The starting design is an 81-residue helical minibinder set against a DUF4440 domain-containing protein from Bacteroidota.

Target sequence: MKKVLKLLLVFLILISTEAHTQTKSKEIMEADKIAIEKSQILAVTRQFTKLMIDRDITGLNKIVDLNFTLTHITGYVQSKEEWFSEIDKESMKYYSYEEVKTAVTIDGDKAIFTGQNLLDARIWGTRNNWRLQQTMNLEKRNGNWIILKSVASVF

Starting binder: MSEKFRKKVEKKFEEILEKVKLSPEAKSKYRNMAYNNYDHYPDLPDEDIVKIIKQIVYLVLSEAGLKYDDKVDKELEEILE

Predicted structure:
Amino acid sequence: MKKVLKLLLVFLILISTEAHTQTKSKEIMEADKIAIEKSQILAVTRQFTKLMIDRDITGLNKIVDLNFTLTHITGYVQSKEEWFSEIDKESMKYYSYEEVKTAVTIDGDKAIFTGQNLLDARIWGTRNNWRLQQTMNLEKRNGNWIILKSVASVF
Amino acid sequence: MSEKFRKKVEKKFEEILEKVKLSPEAKSKYRNMAYNNYDHYPDLPDEDIVKIIKQIVYLVLSEAGLKYDDKVDKELEEILE
Repeated sequence: MKKVLKLLLVFLILISTEAHTQTKSKEIMEADKIAIEKSQILAVTRQFTKLMIDRDITGLNKIVDLNFTLTHITGYVQSKEEWFSEIDKESMKYYSYEEVKTAVTIDGDKAIFTGQNLLDARIWGTRNNWRLQQTMNLEKRNGNWIILKSVASVF
Repeated sequence: MSEKFRKKVEKKFEEILEKVKLSPEAKSKYRNMAYNNYDHYPDLPDEDIVKIIKQIVYLVLSEAGLKYDDKVDKELEEILE
């Protein structure tokens, strides 16, 4: 009788421990997924800025949508092809940036990134150090976050 | 931005638009870009507004097949005087 009672108690403890572990593992996996997705969005938006500064058109094309557009602080809306041409011929040249603030909102496979930066750029012959806010719409495709558009304003 | 500064910007911008061969629709687009700066960026110093105006003038001249040169740049800088 004592051996059977000990085996039943051990079995009940193992069942209870395994169920509790599964629930915690599921909660941890869900929290890790959200944290991973935010980290991925921050990484791709920072890579976008780095690729702009490096004038890496090929790299930019891999992380933006086919129909990507850039809206400048002037309100001018550039197609991807126009913007890449302007980078290539250095009529738009980016020198450096300092990140001030970021925010990410995720809704399923869609996200909004907002980045406030101090951006040193020469745009159409005029150089300035701009307090620039970039608002980007992103979409997750085949496990990767793709930038759909970027809208610039002054903060 | 003072009314006096705004009038100087508008006068210079209209002078440039008068010299270029662009459609009325294109000119209207560039006017909206140039004149809406007052409402979109009320806290920008005049120096930064002139830099935005220079960028818009570059776009105007480029669409008209003209170069943005040092003479145009100096004329726009004179708005700040």

All structures and binding outcomes here are computational estimates, and none has been measured.

The binder sits mainly on its third helix. At one end, its Asp48 and Lys51 hydrogen-bond to target Asn128 and, with Ile52, lie against target Trp130. Further along, binder Gln55, Ile56, Tyr58 and Leu59 cover a patch formed by the target's Thr74, Tyr76, Ile123 and Trp124. From outside that helix, binder Met33 meets target Thr74 and Tyr76, while binder Tyr41 rests on target Ser153 and Val154.

## Candidate 1: K54Y and L59F

Together, K54Y and L59F are predicted to diminish binding, so the start remains the working design. Binder Lys54 only grazes target Thr126, whereas Leu59 nestles against target Tyr76 and Trp124. A phenylalanine might crowd those rings, but the candidate cannot be placed reliably, and either mutation could be responsible.

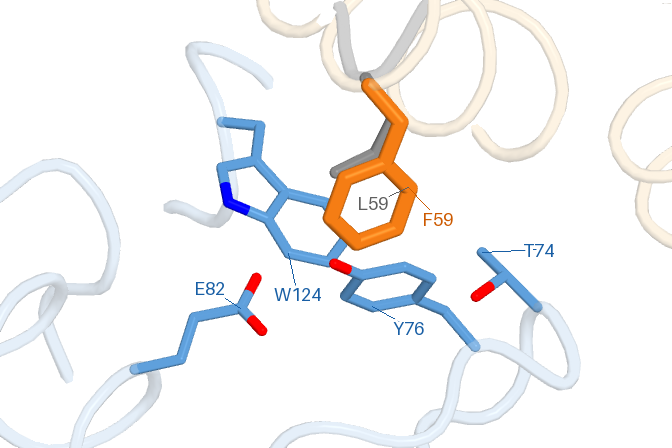
L59F overlaid on the earlier pose, with the old side chain gray, the new one orange, and target Thr74, Tyr76, Glu82 and Trp124 blue. These views use one predicted model apiece and draw its polar contacts as dashes; a bond that most other predictions lack is treated as absent in the text.

## Candidate 2: H40K

With H40K, the modelled interaction gets much stronger, and the mutation enters the working design. Neither histidine nor lysine at this second-helix position holds a steady contact with the target. The added positive charge or a more stable helix might matter, but the contacts do not explain the gain.

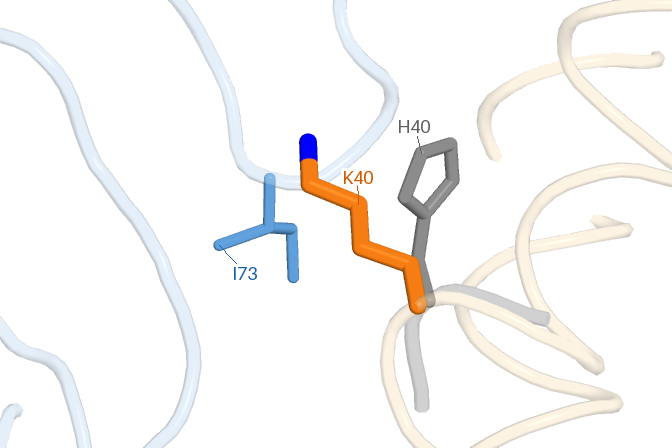
H40K with target Ile73.

## Candidate 3: L59E

L59E is predicted to diminish binding sharply and is dropped. Glutamate still lies against target Tyr76 and Trp124, and adds a hydrogen bond to target Thr74. That bond probably cannot repay the cost of drawing a carboxylate out of water and into an aromatic site.

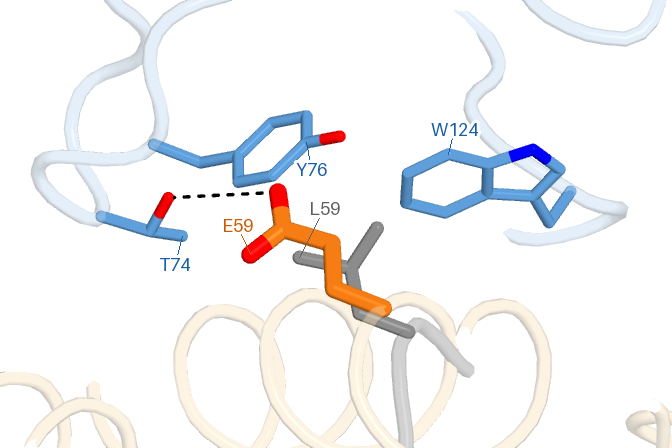
L59E beside target Thr74, Tyr76 and Trp124.

## Candidate 4: Y41F and K51R

Pairing Y41F with K51R makes the modelled interaction much weaker, and neither is kept. In the binder's loop, phenylalanine still touches target Ser153 and Val154. Arginine likewise preserves lysine's contacts with target Thr126, Asn128 and Trp130, hydrogen bond included, and binder Leu44 now reaches target Val154. Nothing in these contacts accounts for the loss or assigns it to one mutation.

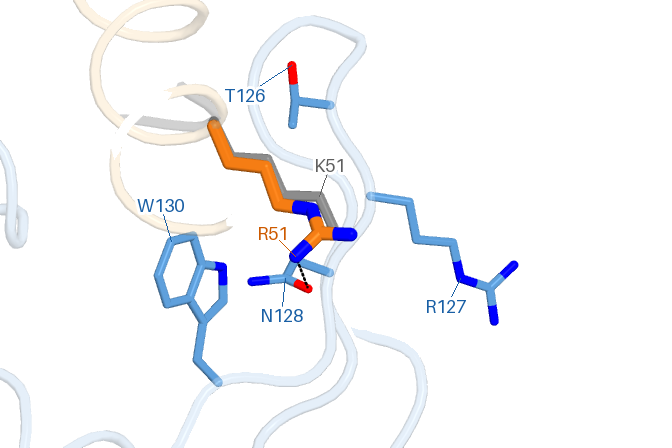
K51R among target Thr126, Arg127, Asn128 and Trp130.

## Candidate 5: Q55M

The modelled interaction gets far weaker with Q55M, so the working design keeps glutamine. Binder Gln55 lies against target Ile123 and Trp124, neighbours that would seem to suit methionine. The candidate has no trustworthy bound arrangement, however, which leaves the cause open.

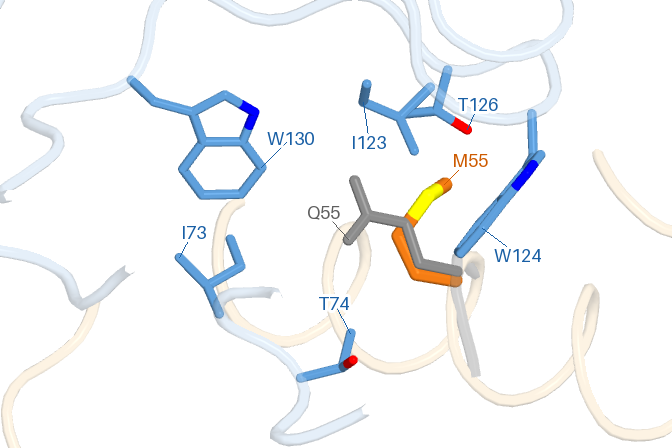
Q55M superimposed on the earlier pose, among target residues including Thr74, Ile123 and Trp124.

## Candidate 6: K51T and I52Y

K51T with I52Y leaves predicted binding about level, and the pair is set aside. Threonine stays against target Thr126, Asn128 and Trp130 but lacks lysine's hydrogen bond. Tyrosine touches target Ile73 and Thr74, giving up isoleucine's contact with Trp130. The two mutations may each be tolerated, or their effects may cancel.

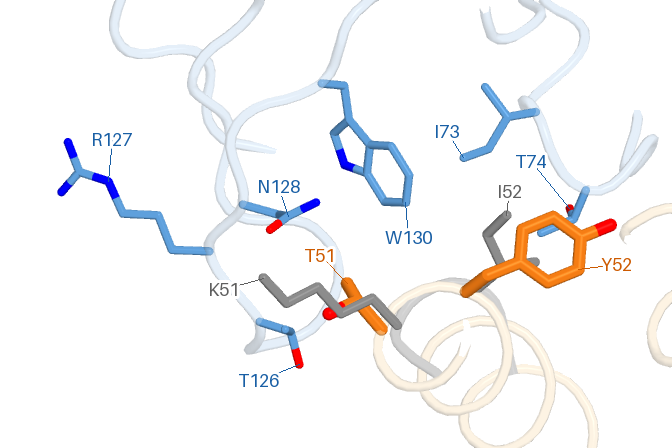
K51T and I52Y with target residues including Ile73, Thr74, Asn128 and Trp130.

## Candidate 7: Y38L

Y38L is predicted to boost binding and joins H40K in the working design. Neither side chain at this second-helix position consistently touches the target. Nearby, binder Asn37 gains a hydrogen bond to the backbone of target Thr74, while binder Tyr41 loses touch with target Ser153. The benefit therefore looks indirect, perhaps through a change in how the helix settles.

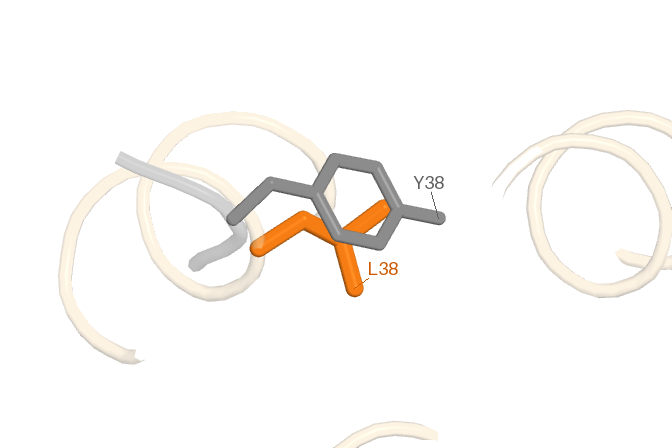
Y38L, with no target residue near enough to draw.

## Candidate 8: L59P

Predicted binding holds roughly steady with L59P, and leucine stays. Proline keeps the contacts with target Tyr76 and Trp124, though binder Gln55 loses its own with that tryptophan. Proline usually strains a helix, but its compact nonpolar ring may be enough to satisfy this site.

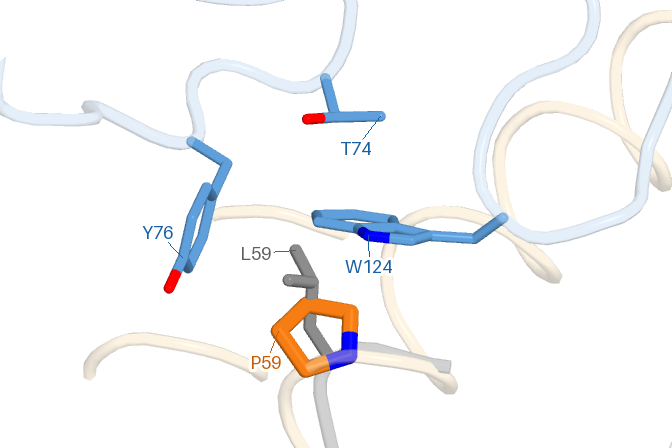
L59P next to target Thr74, Tyr76 and Trp124.

## Candidate 9: I52M

I52M weakens the modelled interaction and is not retained. Isoleucine rests against target Trp130, whereas methionine only brushes that ring and target Ile73 and Thr74. The stiffer, branched side chain probably offers a better-defined packing surface.

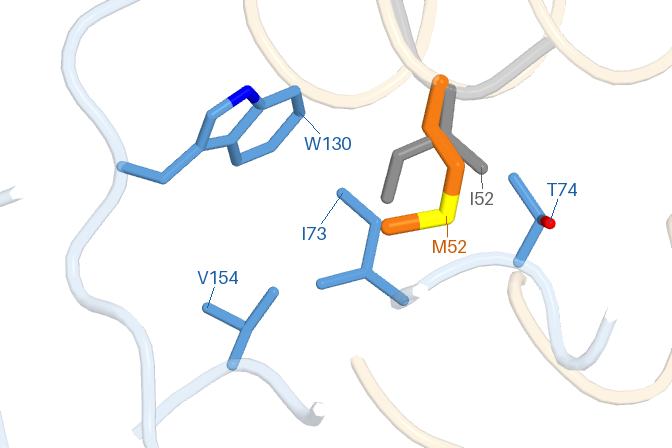
I52M with target Ile73, Thr74, Trp130 and Val154.

## Candidate 10: Q55M and S62K

When Q55M comes with S62K, the modelled interaction gets stronger, and both are carried forward. Methionine keeps glutamine's contacts with target His72, Ile123 and Trp124 and extends to Ile73, Thr74 and Trp130, a largely nonpolar setting. Where serine had no lasting contact, binder Lys62 forms a salt bridge with target Glu86, although it also approaches the like charge of target Lys89.

Q55M alone fares badly in candidate 5, so the salt bridge may help hold an arrangement in which methionine fits. But Y38L is now present too, and S62K is not tested alone, so the credit cannot be divided.

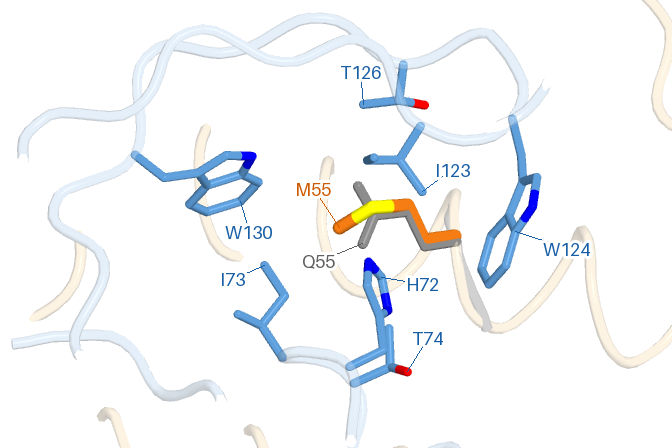
Q55M among target residues including His72, Ile73, Thr74, Ile123, Trp124 and Trp130.

## Candidate 11: Y58W

Y58W makes little difference to predicted binding, so tyrosine remains. Either ring lies against target Trp124, and binder Met55 picks up a contact with target Thr126. Tyrosine apparently supplies as much aromatic surface as this spot can use.

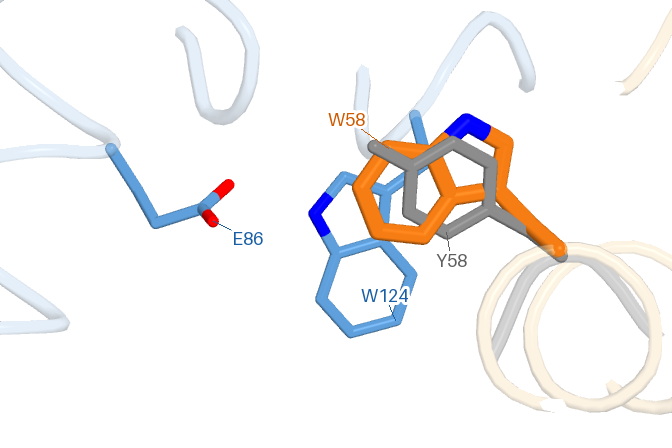
Y58W beside target Glu86 and Trp124.

## Candidate 12: L59M

L59M is predicted to diminish binding and is discarded. Methionine retains leucine's contacts with target Tyr76 and Trp124 and also reaches Thr74. Immobilising its longer, more flexible chain may cost more than the added contact returns.

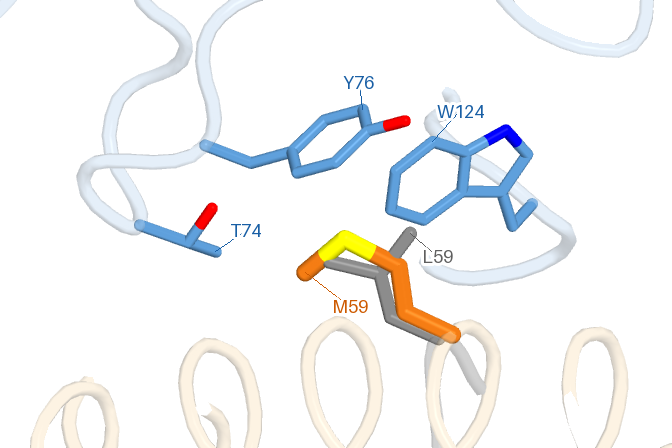
L59M with target Thr74, Tyr76 and Trp124.

## Candidate 13: N37T

With N37T, the modelled interaction is essentially unchanged, and asparagine is kept. Threonine loses the packing and backbone hydrogen bond with target Thr74, while binder Ile52 gains contacts with target Ile73 and Thr74. Either that packing compensates or the bond contributes little.

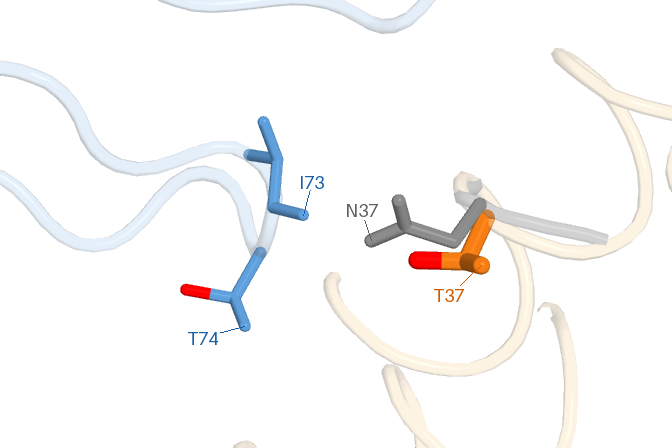
N37T near target Ile73 and Thr74.

## Candidate 14: N37R and L59I

Combining N37R and L59I leaves predicted binding much as it is, and neither is adopted. Arginine still touches target Thr74, but the backbone hydrogen bond moves to target Ile73. Isoleucine, like leucine, meets target Tyr76 and Trp124, and binder Met33 gains target Gly75. The pair seems to replace existing interactions with comparable ones.

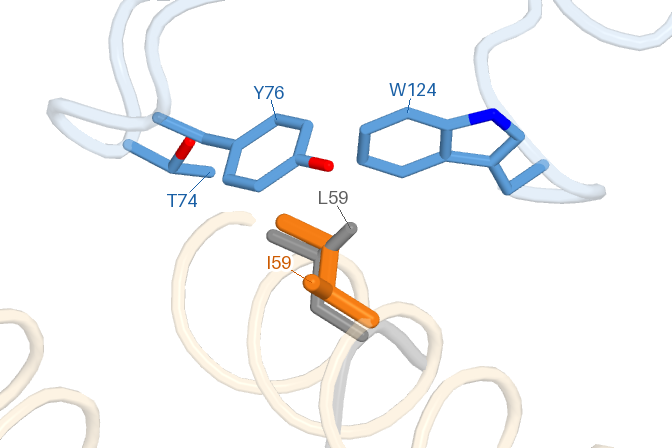
L59I alongside target Thr74, Tyr76 and Trp124.

## Candidate 15: D48Y

D48Y makes the modelled interaction far weaker, so aspartate stays. Tyrosine keeps the contact with target Trp130, reaches Val154 and bonds to the backbone of Arg131, but forfeits the hydrogen bond to Asn128. Elsewhere, binder Ile52 trades target Trp130 for Ile73, binder Asn37 loses its packing against target Thr74, and binder Met55 leaves target His72. Such scattered changes suggest that the bulky ring unsettles the whole binding face.

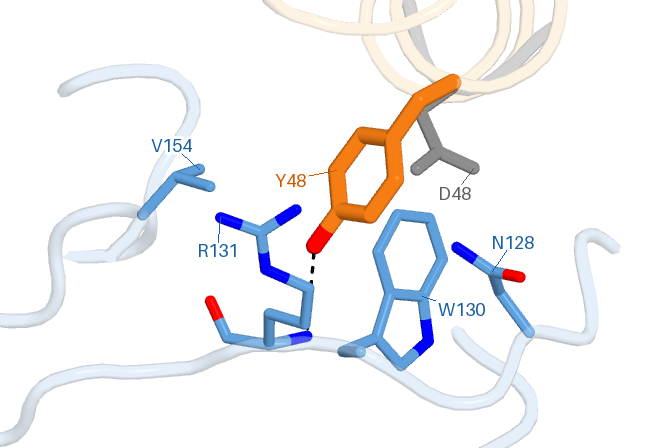
D48Y with target Asn128, Trp130, Arg131 and Val154.

## Candidate 16: I56R

Binding is predicted to diminish with I56R, which is left out. Arginine keeps isoleucine's contact with target Thr74 and adds hydrogen bonds to its backbone and side chain. Binder Met33, however, loses target Thr74 and Tyr76. The new bonds probably fail to cover that lost packing and the cost of partly burying a charge.

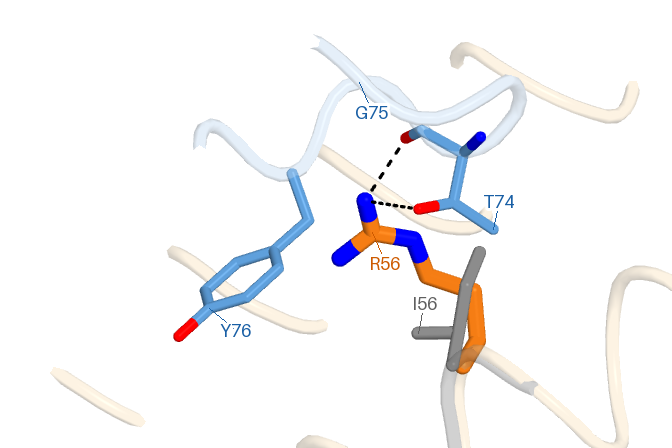
I56R beside target Thr74, Gly75 and Tyr76.

## Candidate 17: Y58Q

The modelled interaction gets weaker with Y58Q, and tyrosine is retained. Glutamine still touches target Trp124 and adds a hydrogen bond to its backbone. Since tryptophan is tolerated at this binder position, a broad aromatic face seems more useful than the extra bond.

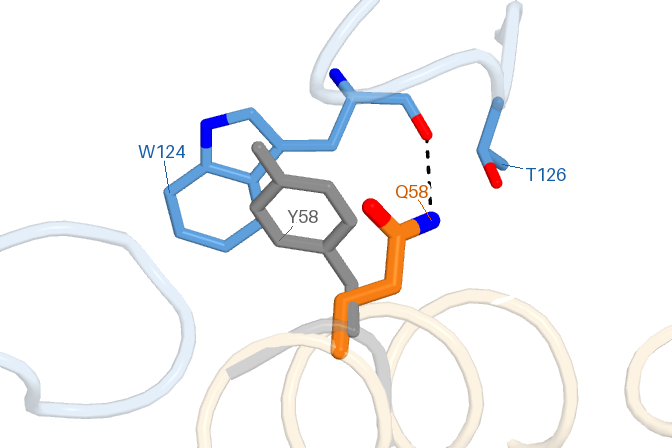
Y58Q with target Trp124 and Thr126.

## Candidate 18: L59V

L59V has no clear effect on predicted binding, so the working design stands. Valine maintains the contacts with target Tyr76 and Trp124, and binder Met33 gains target Gly75. A smaller branched hydrocarbon appears sufficient here.

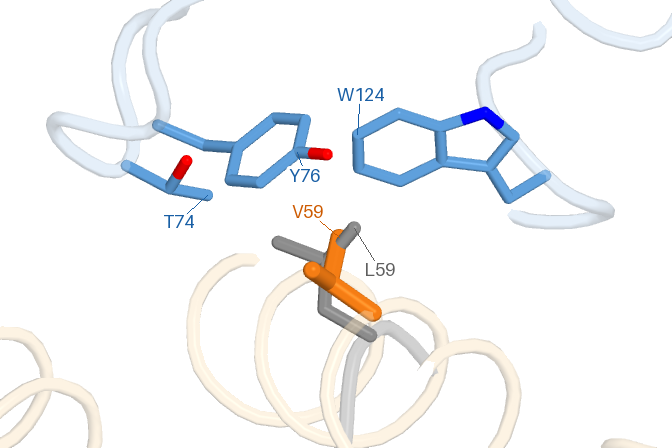
L59V near target Thr74, Tyr76 and Trp124.

## Candidate 19: M55E

M55E is predicted to diminish binding, and methionine stays. Glutamate hydrogen-bonds to target His72 and remains against Ile123 and Trp124, but no longer reaches Ile73, Thr74 or Trp130. Reduced packing and a charge in largely nonpolar surroundings are the likely costs.

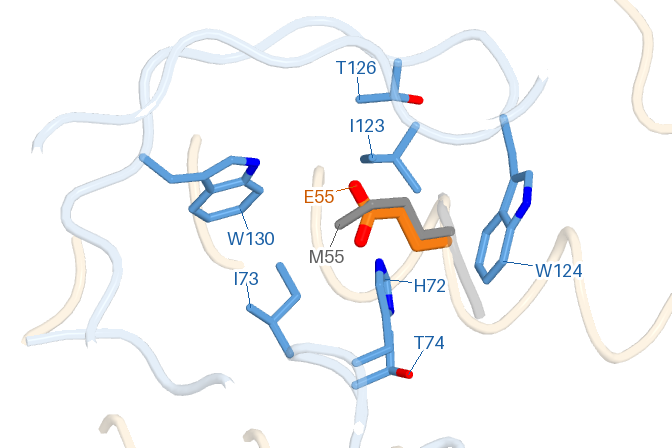
M55E among target residues including His72, Ile123, Trp124 and Trp130.

## The final design

The best design overall is candidate 10, carrying Y38L, H40K, Q55M and S62K. Its modelled interaction is much stronger than the starting design's, and its interface is predicted with confidence.

Final binder: MSEKFRKKVEKKFEEILEKVKLSPEAKSKYRNMAYNNLDKYPDLPDEDIVKIIKMIVYLVLKEAGLKYDDKVDKELEEILE

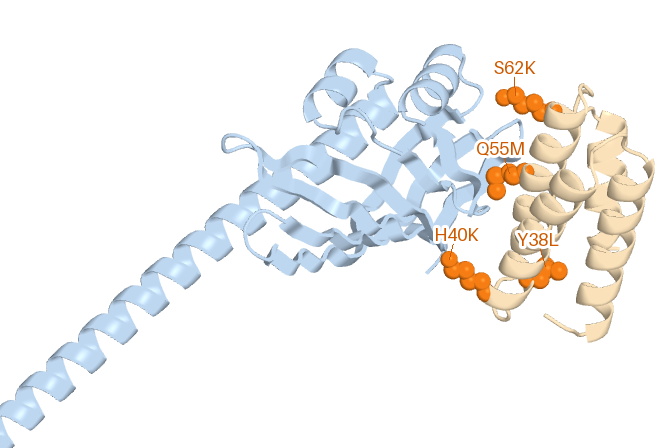
The whole final complex, with the target pale blue, the binder pale orange and side chains that differ from the start as orange spheres.

## What this target wants

The predictions favor a third helix with a nonpolar middle and polar ends. In the middle, binder Ile52 meets target Trp130, Ile56 meets target Thr74, and an aromatic residue at 58 covers target Trp124. Binder position 59 suits a compact hydrocarbon such as leucine or valine against target Tyr76 and Trp124. Binder Met55 spans the two target loops, though it is favored only in designs that also carry Leu38 and Lys62.

At one end, binder Asp48 and Lys51 hydrogen-bond to target Asn128, and at the other, binder Lys62 pairs with target Glu86. On the binder's second helix, Leu38 and Lys40 are favored without steady target contacts, while position 37 tolerates change.

The predictions argue against tyrosine at binder position 48, methionine at 52 or 59, glutamate at 55 or 59, arginine at 56 and glutamine at 58, as well as the pairs K54Y with L59F and Y41F with K51R. Several of these add a hydrogen bond and still lose, which suggests that preserving the nonpolar fit matters more on this surface than adding polar contacts.